Substitutions in a minibinder against Symbiodiniaceae SETD4

Target, SETD4 protein from Symbiodiniaceae (possibly a single domain): MATAAVQVQADDHLQLAPDEVRSYLDDAGFASVYLKGTEYGMPVMFLQAADAEITDQALNTALASMGAVLREKVDFALCYDLRDLRTPSMHNSSTIIKWMNDDEMSPLLSQHALVTCVMVQNSFAGMAVSGCTYVIQKLCSAAKPMAVVYTEEERDNFLREAIKQVKARRAQDATGEIKE

Starting minibinder, 75 residues: SDEELEQRALAVLAEGYMEAVERYGKPPDEAAREVLGPYVAFLAGFDDPPEEEFEALVEEYKRKVREKVEELRRQ

The two are predicted to dock like this:
Amino acid sequence: MATAAVQVQADDHLQLAPDEVRSYLDDAGFASVYLKGTEYGMPVMFLQAADAEITDQALNTALASMGAVLREKVDFALCYDLRDLRTPSMHNSSTIIKWMNDDEMSPLLSQHALVTCVMVQNSFAGMAVSGCTYVIQKLCSAAKPMAVVYTEEERDNFLREAIKQVKARRAQDATGEIKE
Amino acid sequence: SDEELEQRALAVLAEGYMEAVERYGKPPDEAAREVLGPYVAFLAGFDDPPEEEFEALVEEYKRKVREKVEELRRQ
């Protein structure tokens, strides 16, 4: 029998039931990366930061894991849960920007990462994280719906509404409304 | 380069500042704090600095952003 890997690549789309999780990076230093099904009609990719040193190796591993999600070529909302994130360096920021502008990653991000939610602490550290994230996002992406939130309730409320709006916009575009 | 990245970051901040003041009519000091505060907090690190040090950094970046605004308008 042919390997399951070949058969999986022939399938159109990864589909996840609500709350079903597919892990791409499990507890590898400063971050976990996983895709979680929702009842909103689109899965959410989570990057969950831990209170750990951000080494070059750990950062590149997390970015590669996000790349693996992108290569599934399914539409998703992004949630960066940075409430436990330690201070990133300017070098870390430069690495992220270079990755986001990569010839393979940039079109995948543009096409499939449709919403961004950033979770930070309501603190000086959270303000610092949000400032870094704002500049990176503006440098690297066409404007997408984005929110900075403090709680899971705020996150869920934003994601539900933003995903609904994006899906409505795309359904209009698919019916031949060409402008904008 | 790091210096090129900083200039691009200043341009992003300058555009945000100009939008807050010119389109939304915010007082310049309020617009500067709202747009620059988070970025200045990032530059200061995650340790909460004394209020006076944070404010000094904000004032330094207000000057840099205003210089960037002038530069952009000459283009």
């Amino acid at each position: 029998m042919a390997t399951a890997a070949v058969q999986v690549q022939a399938d159109d789309h990864l589909q996840l039931a609500p709350d079903e999780v597919r892990s791409y990076l499990d507890d590898a230093g400063f971050a976990s990366v996983y895709l979680k099904g929702t009842e909103y009609g689109m899965p959410v990719m989570f990057l969950q930061a831990a209170d750990a040193e951000i080494t070059d190796q750990a950062l590149n591993t997390a970015l590669a894991s996000m790349g693996a999600v992108l290569r599934e070529k399914v539409d998703f909302a992004l949630c960066y849960d940075l409430r436990d994130l330690r201070t990133p360096s300017m070098h870390n920021s430069s690495t992220i920007i270079k990755w986001m502008n990569d010839d393979e990653m940039s079109p995948l991000l543009s096409q499939h990462a449709l919403v961004t939610c950033v979770m930070v602490q309501n603190s000086f550290a959270g303000m610092a994280v949000s400032g870094c994230t704002y500049v990176i996002q503006k440098l690297c992406s066409a404007a997408k719906p984005m929110a900075v939130v403090y709680t899971e309730e705020e996150r869920d409320n934003f994601l539900r509404e933003a995903i609904k709006q994006v899906k409505a916009r795309r359904a209009q575009d698919a019916t031949g409304e060409i402008k904008e | 380069s790091d210096e090129e990245l900083e200039q691009r970051a200043l341009a992003v901040l300058a555009e945000g500042y100009m939008e807050a003041v010119e389109r939304y009519g915010k007082p310049p000091d309020e617009a500067a704090r709202e747009v620059l505060g988070p970025y200045v907090a990032f530059l200061a690190g995650f340790d909460d600095p004394p209020e006076e040090e944070f404010e000094a950094l904000v004032e330094e970046y207000k000057r840099k952003v205003r210089e960037k605004v002038e530069e952009l308008r000459r283009q």

The site was largely hydrophobic, formed by the target's helical stretch from F124 to L139 and a neighbouring loop and helix from T87 to I97. The starting binder met it with three helices and a loop. All structures and binding outcomes here were computed, and none was measured. Each variant was made from the best design so far, called the parent, and compared with it.

1. D47Y on the binder sent predicted binding far below the parent's. D47, in the binder's loop, had only grazed target F124, and with tyrosine there no reliable pose emerged. So marginal a contact does not explain the loss, though the loop may have needed aspartate to hold its shape.

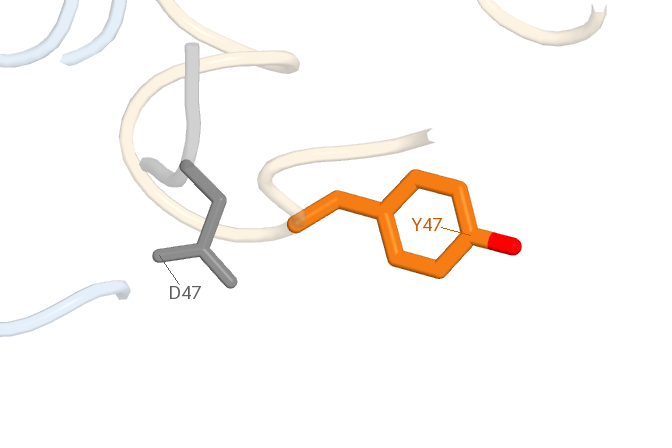
D47Y overlaid on the parent's pose, with the old side chain gray and the new one orange; target residues, blue in the close-ups, are too distant to appear here. Throughout, dashed lines are the polar contacts of just the one model drawn; the text follows the consensus of the predictions, so the two can differ.

2. P38I/F42M was strongly unfavorable for predicted binding. In the binder's helix 2, P38 had rested on target M127 and F42 on target M90, A128 and C132. The variant could not be placed with confidence. Both replacements were hydrophobic, which suggests that shape mattered as well, but their effects could not be separated.

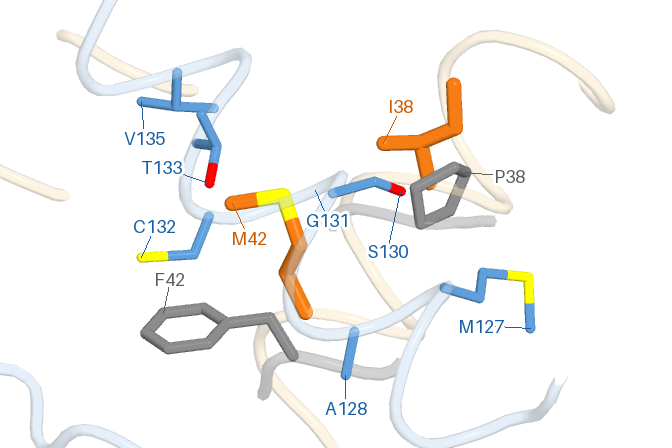
P38I/F42M overlaid on the parent's pose, near target M127, A128, G131 and C132.

3. Modelled affinity after F54A stood far below that of the parent. F54, in the binder's helix 3, had lain against target F124, and the alanine variant had no dependable pose. Removing the ring probably cost that aromatic contact and may also have loosened the binder's core.

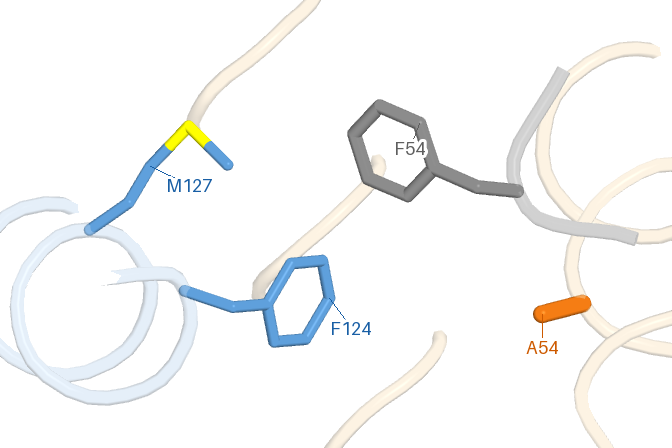
F54A overlaid on the parent's pose, with target F124 and M127.

4. The P38D/F42P variant was expected to bind much more weakly than the parent. No trustworthy pose replaced the old contacts with target M127, M90, A128 and C132. Either substitution could have been responsible: aspartate brought a charge to a nonpolar contact, while proline removed an aromatic ring and was liable to distort helix 2.

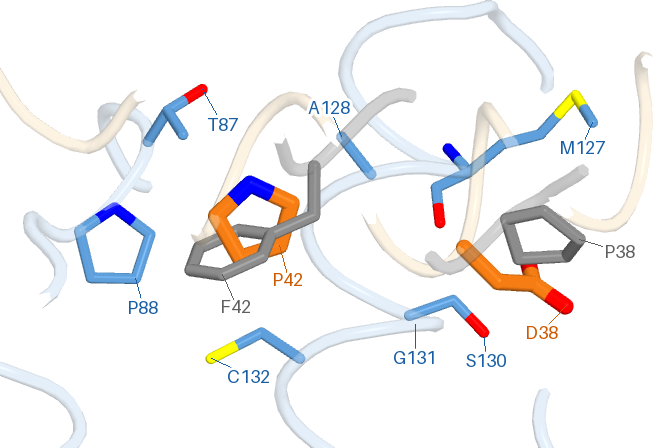
P38D/F42P, with target T87, P88, M127, A128 and C132.

5. With D48W, the binder underperformed the parent by a wide margin in the prediction. Loop residue D48 had touched target F124, but the tryptophan variant settled into no convincing pose. A large ring might have crowded this edge of the interface or upset the loop, despite having an aromatic partner nearby.

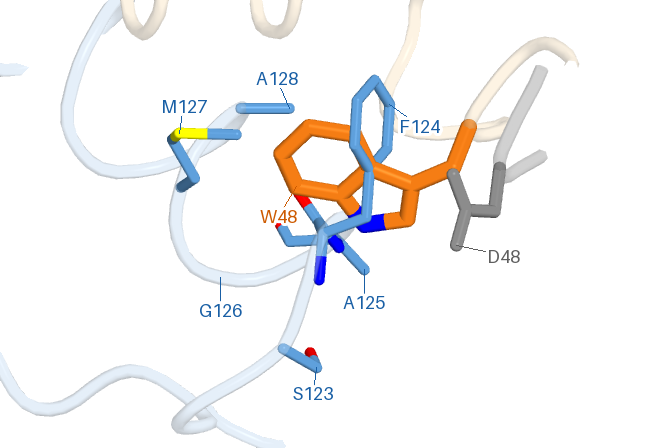
D48W overlaid on the parent's pose, with target S123, F124, A125 and M127.

6. The R8Y/P49D variant's modelled binding fell far short of the parent's. R8 in helix 1 had leaned on target L139, and P49 in the loop on target F124. The variant's placement was uncertain. It exchanged a flexible side chain for a rigid ring at one end of the interface and a nonpolar proline for a charge at the other, so neither substitution could be singled out.

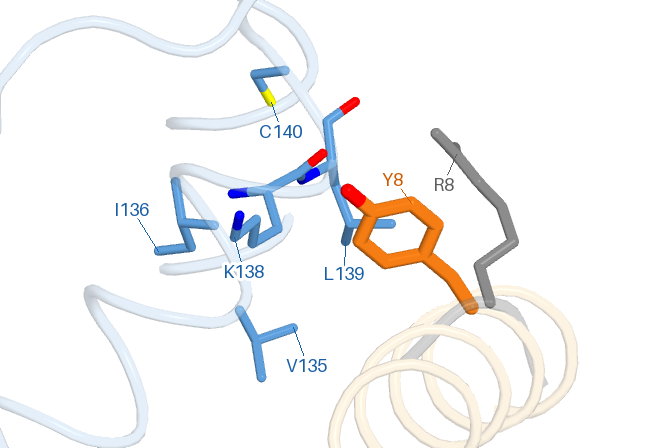
R8Y overlaid on the parent's pose, with target V135, K138 and L139.

7. Y39S/D47P brought predicted binding sharply down. Y39 in helix 2 had covered target V135, whereas D47 had only brushed target F124, and no reliable complex was obtained. Serine was probably too small to replace the tyrosine's contact, but proline could equally have reshaped the loop.

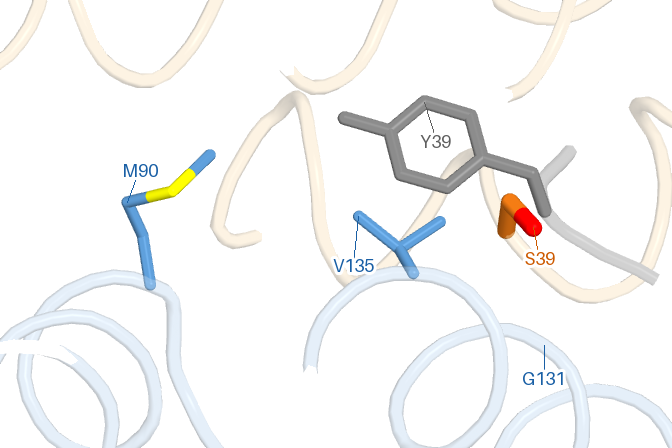
Y39S, with target M90, G131 and V135.

8. The modelled effect of P38L was highly unfavorable. Proline had sat against target M127, and leucine left the binder without a credible pose. This single substitution showed that another hydrophobic residue was not enough in the model. Proline's compact ring, or its influence on the shape of helix 2, was probably needed.

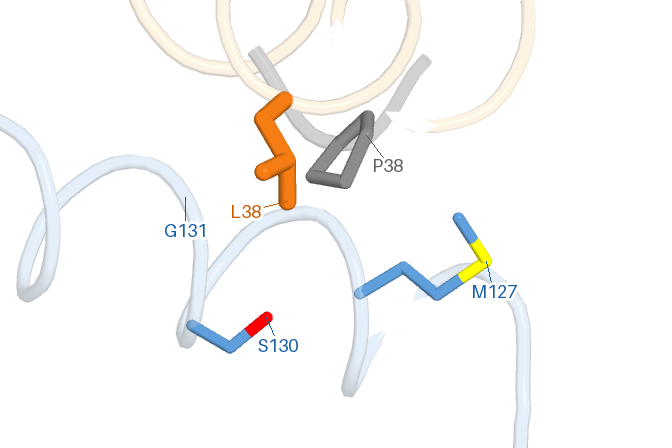
P38L, with target M127, S130 and G131.

9. Predicted affinity after G37E/L43Q stood above that of the parent. Both positions were in helix 2. G37 had scarcely reached target M127, while E37 lay against it, presumably through the nonpolar stem of its side chain. Neither leucine nor glutamine at position 43 made a steady target contact. The added contact or a more stable helix might explain the gain, but neither substitution was tested alone. This variant became the parent.

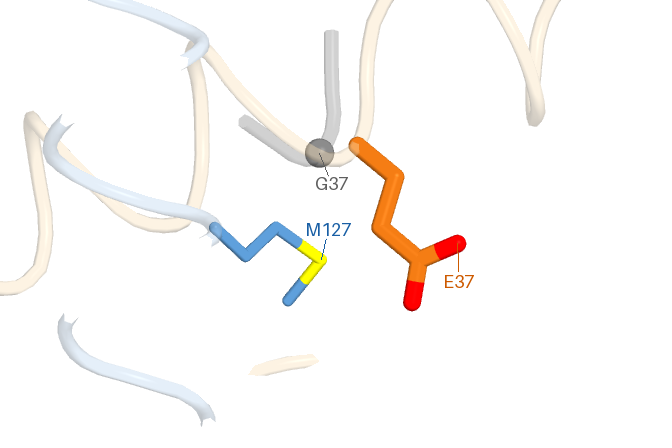
G37E, with target M127.

10. The A41Q/F54Y variant was predicted to bind far more weakly than the new parent. A41 in helix 2 had nestled among target F124, M127 and A128, with binder F54 also meeting F124. The variant gave no dependable pose. Both substitutions added size and polarity to a close hydrophobic contact, and either might have disrupted it.

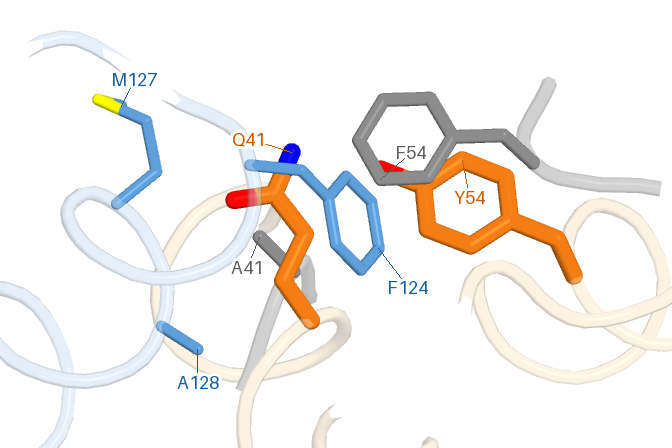
A41Q/F54Y, with target F124, M127 and A128.

11. With V12W, the modelled binder did much worse than the parent. V12 in helix 1 had fitted against target Y134, V135, K138 and L139, and the tryptophan variant could not be positioned reliably. With four neighbours already around the valine, there was probably no room for an indole ring.

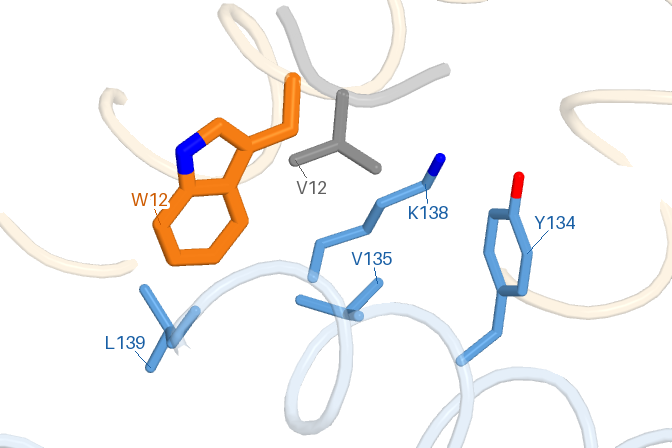
V12W, with target Y134, V135, K138 and L139.

12. The F42Y/G45A variant underperformed the parent in predicted binding. Y42 kept the phenylalanine's contacts with target M90, A128 and C132 and added T87. It also formed hydrogen bonds to target S93 and the backbone of P88 and S89. In the binder's loop, G45 had grazed target F124 and A128, whereas A45 met T87. Binder F46 gained target S89, but D48 and P49 both lost target F124. That loss may have outweighed the new hydrogen bonds, though which substitution caused it was unresolved.

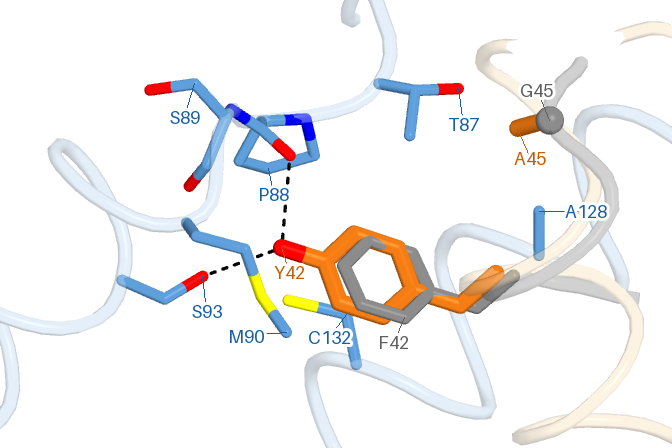
F42Y/G45A, with target T87, P88, S89, M90, S93, A128 and C132.

13. F42W on the binder moved predicted binding up. Tryptophan retained target M90, A128 and C132, extended to S93 and V135, and hydrogen-bonded to the backbone of P88. Binder D2 gained target M90 and binder A9 gained target V135, while E37 lost target M127 and F46 lost target T87. The indole apparently filled the space between the target's two segments more fully while offering its NH to a backbone carbonyl. This variant became the parent, carrying G37E/F42W/L43Q.

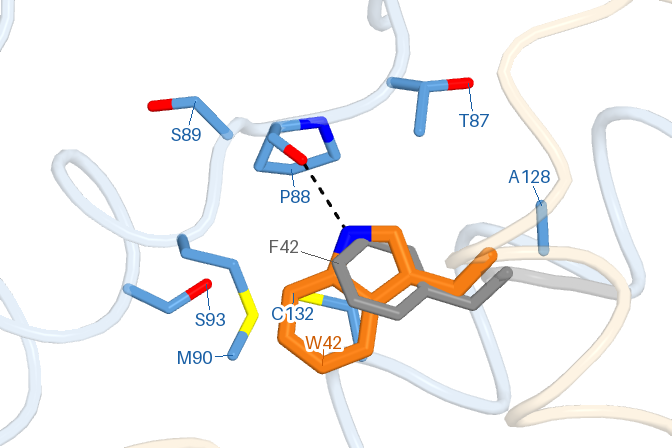
F42W, with target P88, M90, S93, A128 and C132.

14. P38G was strongly unfavorable for computed binding. Where proline had rested firmly on target M127, glycine only skimmed M127, A128 and G131. Binder E37 regained target M127, but D2 lost target M90 and W42 lost target V135. Since both a larger and a smaller residue had now fared badly here, proline probably helped seat helix 2 through its particular shape and rigidity.

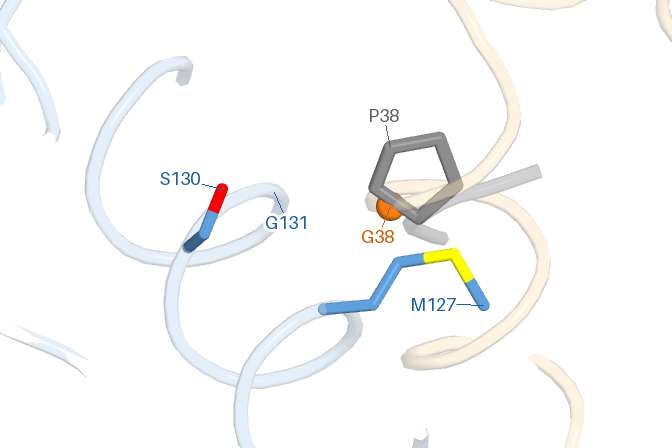
P38G, with target M127, S130 and G131.

15. Modelled affinity after A41Q stood far below that of the parent. Alanine's contacts with target F124, M127 and A128 gave way to an uncertain pose. Unlike variant 10, this one kept F54, so glutamine alone was enough to cause a large drop in this parent. The space appeared to suit a methyl group much better than a longer, polar side chain.

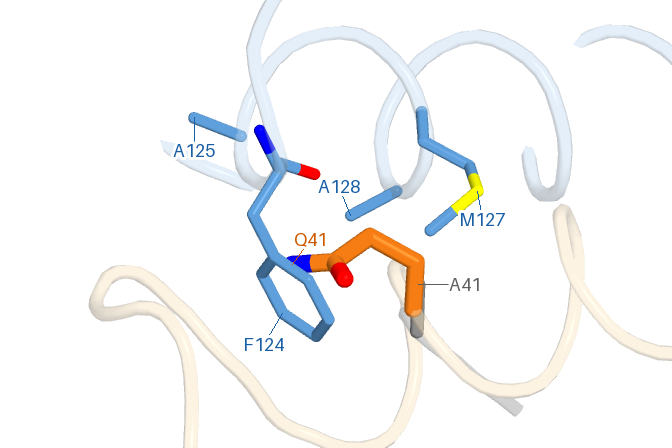
A41Q overlaid on the parent's pose, with target F124, A125, M127 and A128.

16. The P38A/W42F variant was expected to show much weaker binding than the parent. It removed the proline on target M127 and the indole that bonded to target P88 and reached S93 and V135, and no reliable pose remained. Earlier parents had held a pose with F42, so P38A probably contributed, although it was not tested alone.

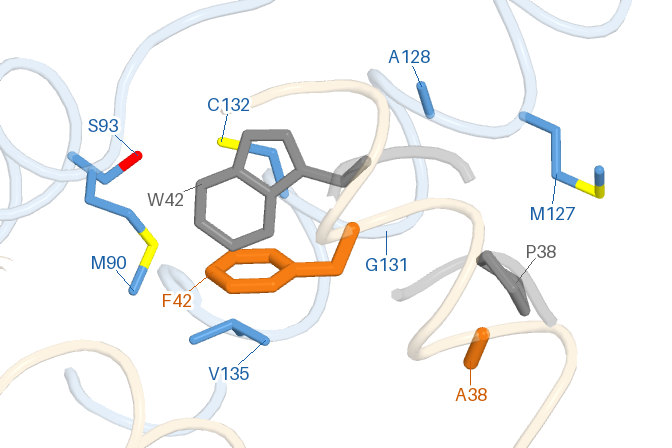
P38A/W42F overlaid on the parent's pose, with target M90, S93, M127, A128, C132 and V135.

17. With L5K/Y39K, the binder was predicted to perform far worse than the parent. L5 in helix 1 had contacted target M90, and Y39 target V135. The variant lacked a convincing placement. Each lysine put a charge against a nonpolar partner, a plausible cost at either position.

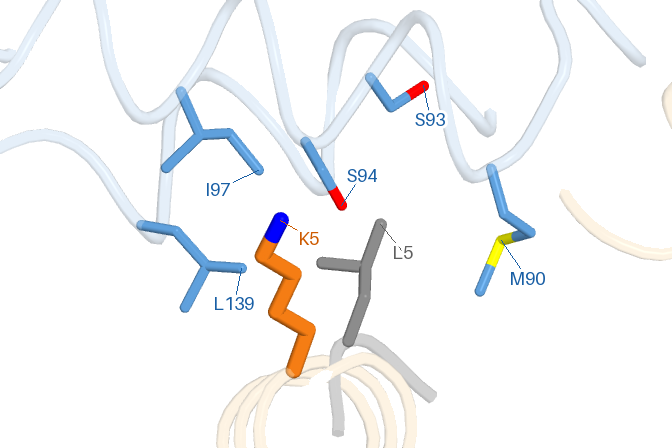
L5K overlaid on the parent's pose, with target M90, S93, S94, I97 and L139.

18. The R23K/F46K variant's modelled binding outperformed the parent's. Position 23, in helix 1, had no steady target contact with either side chain. Loop residue F46 had touched target T87, P88, A125, A128 and V129 in the starting design, but in this parent it only grazed F124, as did K46. The contacts did not explain the gain. Replacing a little-used hydrophobic ring may have helped, but R23K could not be ruled out. Both substitutions were kept.

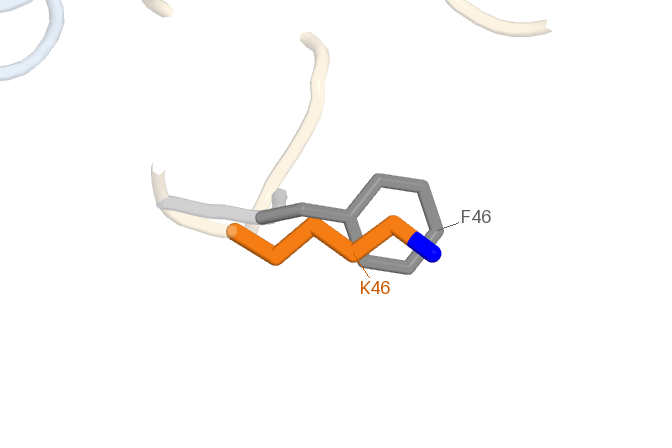
F46K, with no target residue near enough to be drawn.

The best design overall was variant 18, which carried R23K/G37E/F42W/L43Q/F46K. It had a confidently modelled interface and was predicted to bind far better than the starting design.

Final sequence: SDEELEQRALAVLAEGYMEAVEKYGKPPDEAAREVLEPYVAWQAGKDDPPEEEFEALVEEYKRKVREKVEELRRQ

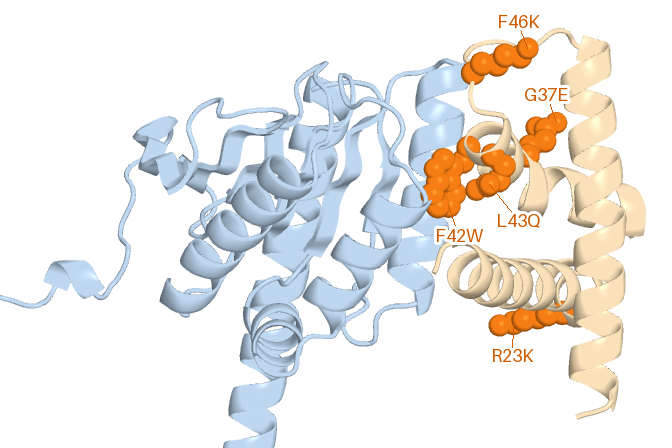
The final complex, with the target pale blue, the binder pale orange and the side chains that differ from the start as orange spheres.

The predictions favored a binder centred on helix 2, with tryptophan at position 42. In the final model it lay among target T87, M90, S93, A128, C132 and V135 and hydrogen-bonded to the backbone of P88, and it was the only gain traced to a single substitution. Beside it, the models preferred proline at 38 against target M127 and a small alanine at 41 against target F124, M127 and A128. Binder E37 also touched M127, and Y39 covered V135, though neither was varied alone.

On one flank, the predictions favored a compact valine at binder position 12 against target Y134, K138 and L139, accompanied by D2 and L5 on target M90, R8 on L139 and A9 on V135. On the other, they favored keeping target F124 enclosed by binder D48, P49 and the ring of F54. Polar residues were accommodated at binder positions 43 and 46, which made little or no target contact in the final model.

The predictions argued against replacing P38, putting glutamine at 41, trimming F54 to alanine, or adding bulky aromatics at 12, 47 or 48. Paired substitutions also cautioned, less directly, against new charges on the hydrophobic contacts and against gaining hydrogen bonds at the expense of the contacts with target F124.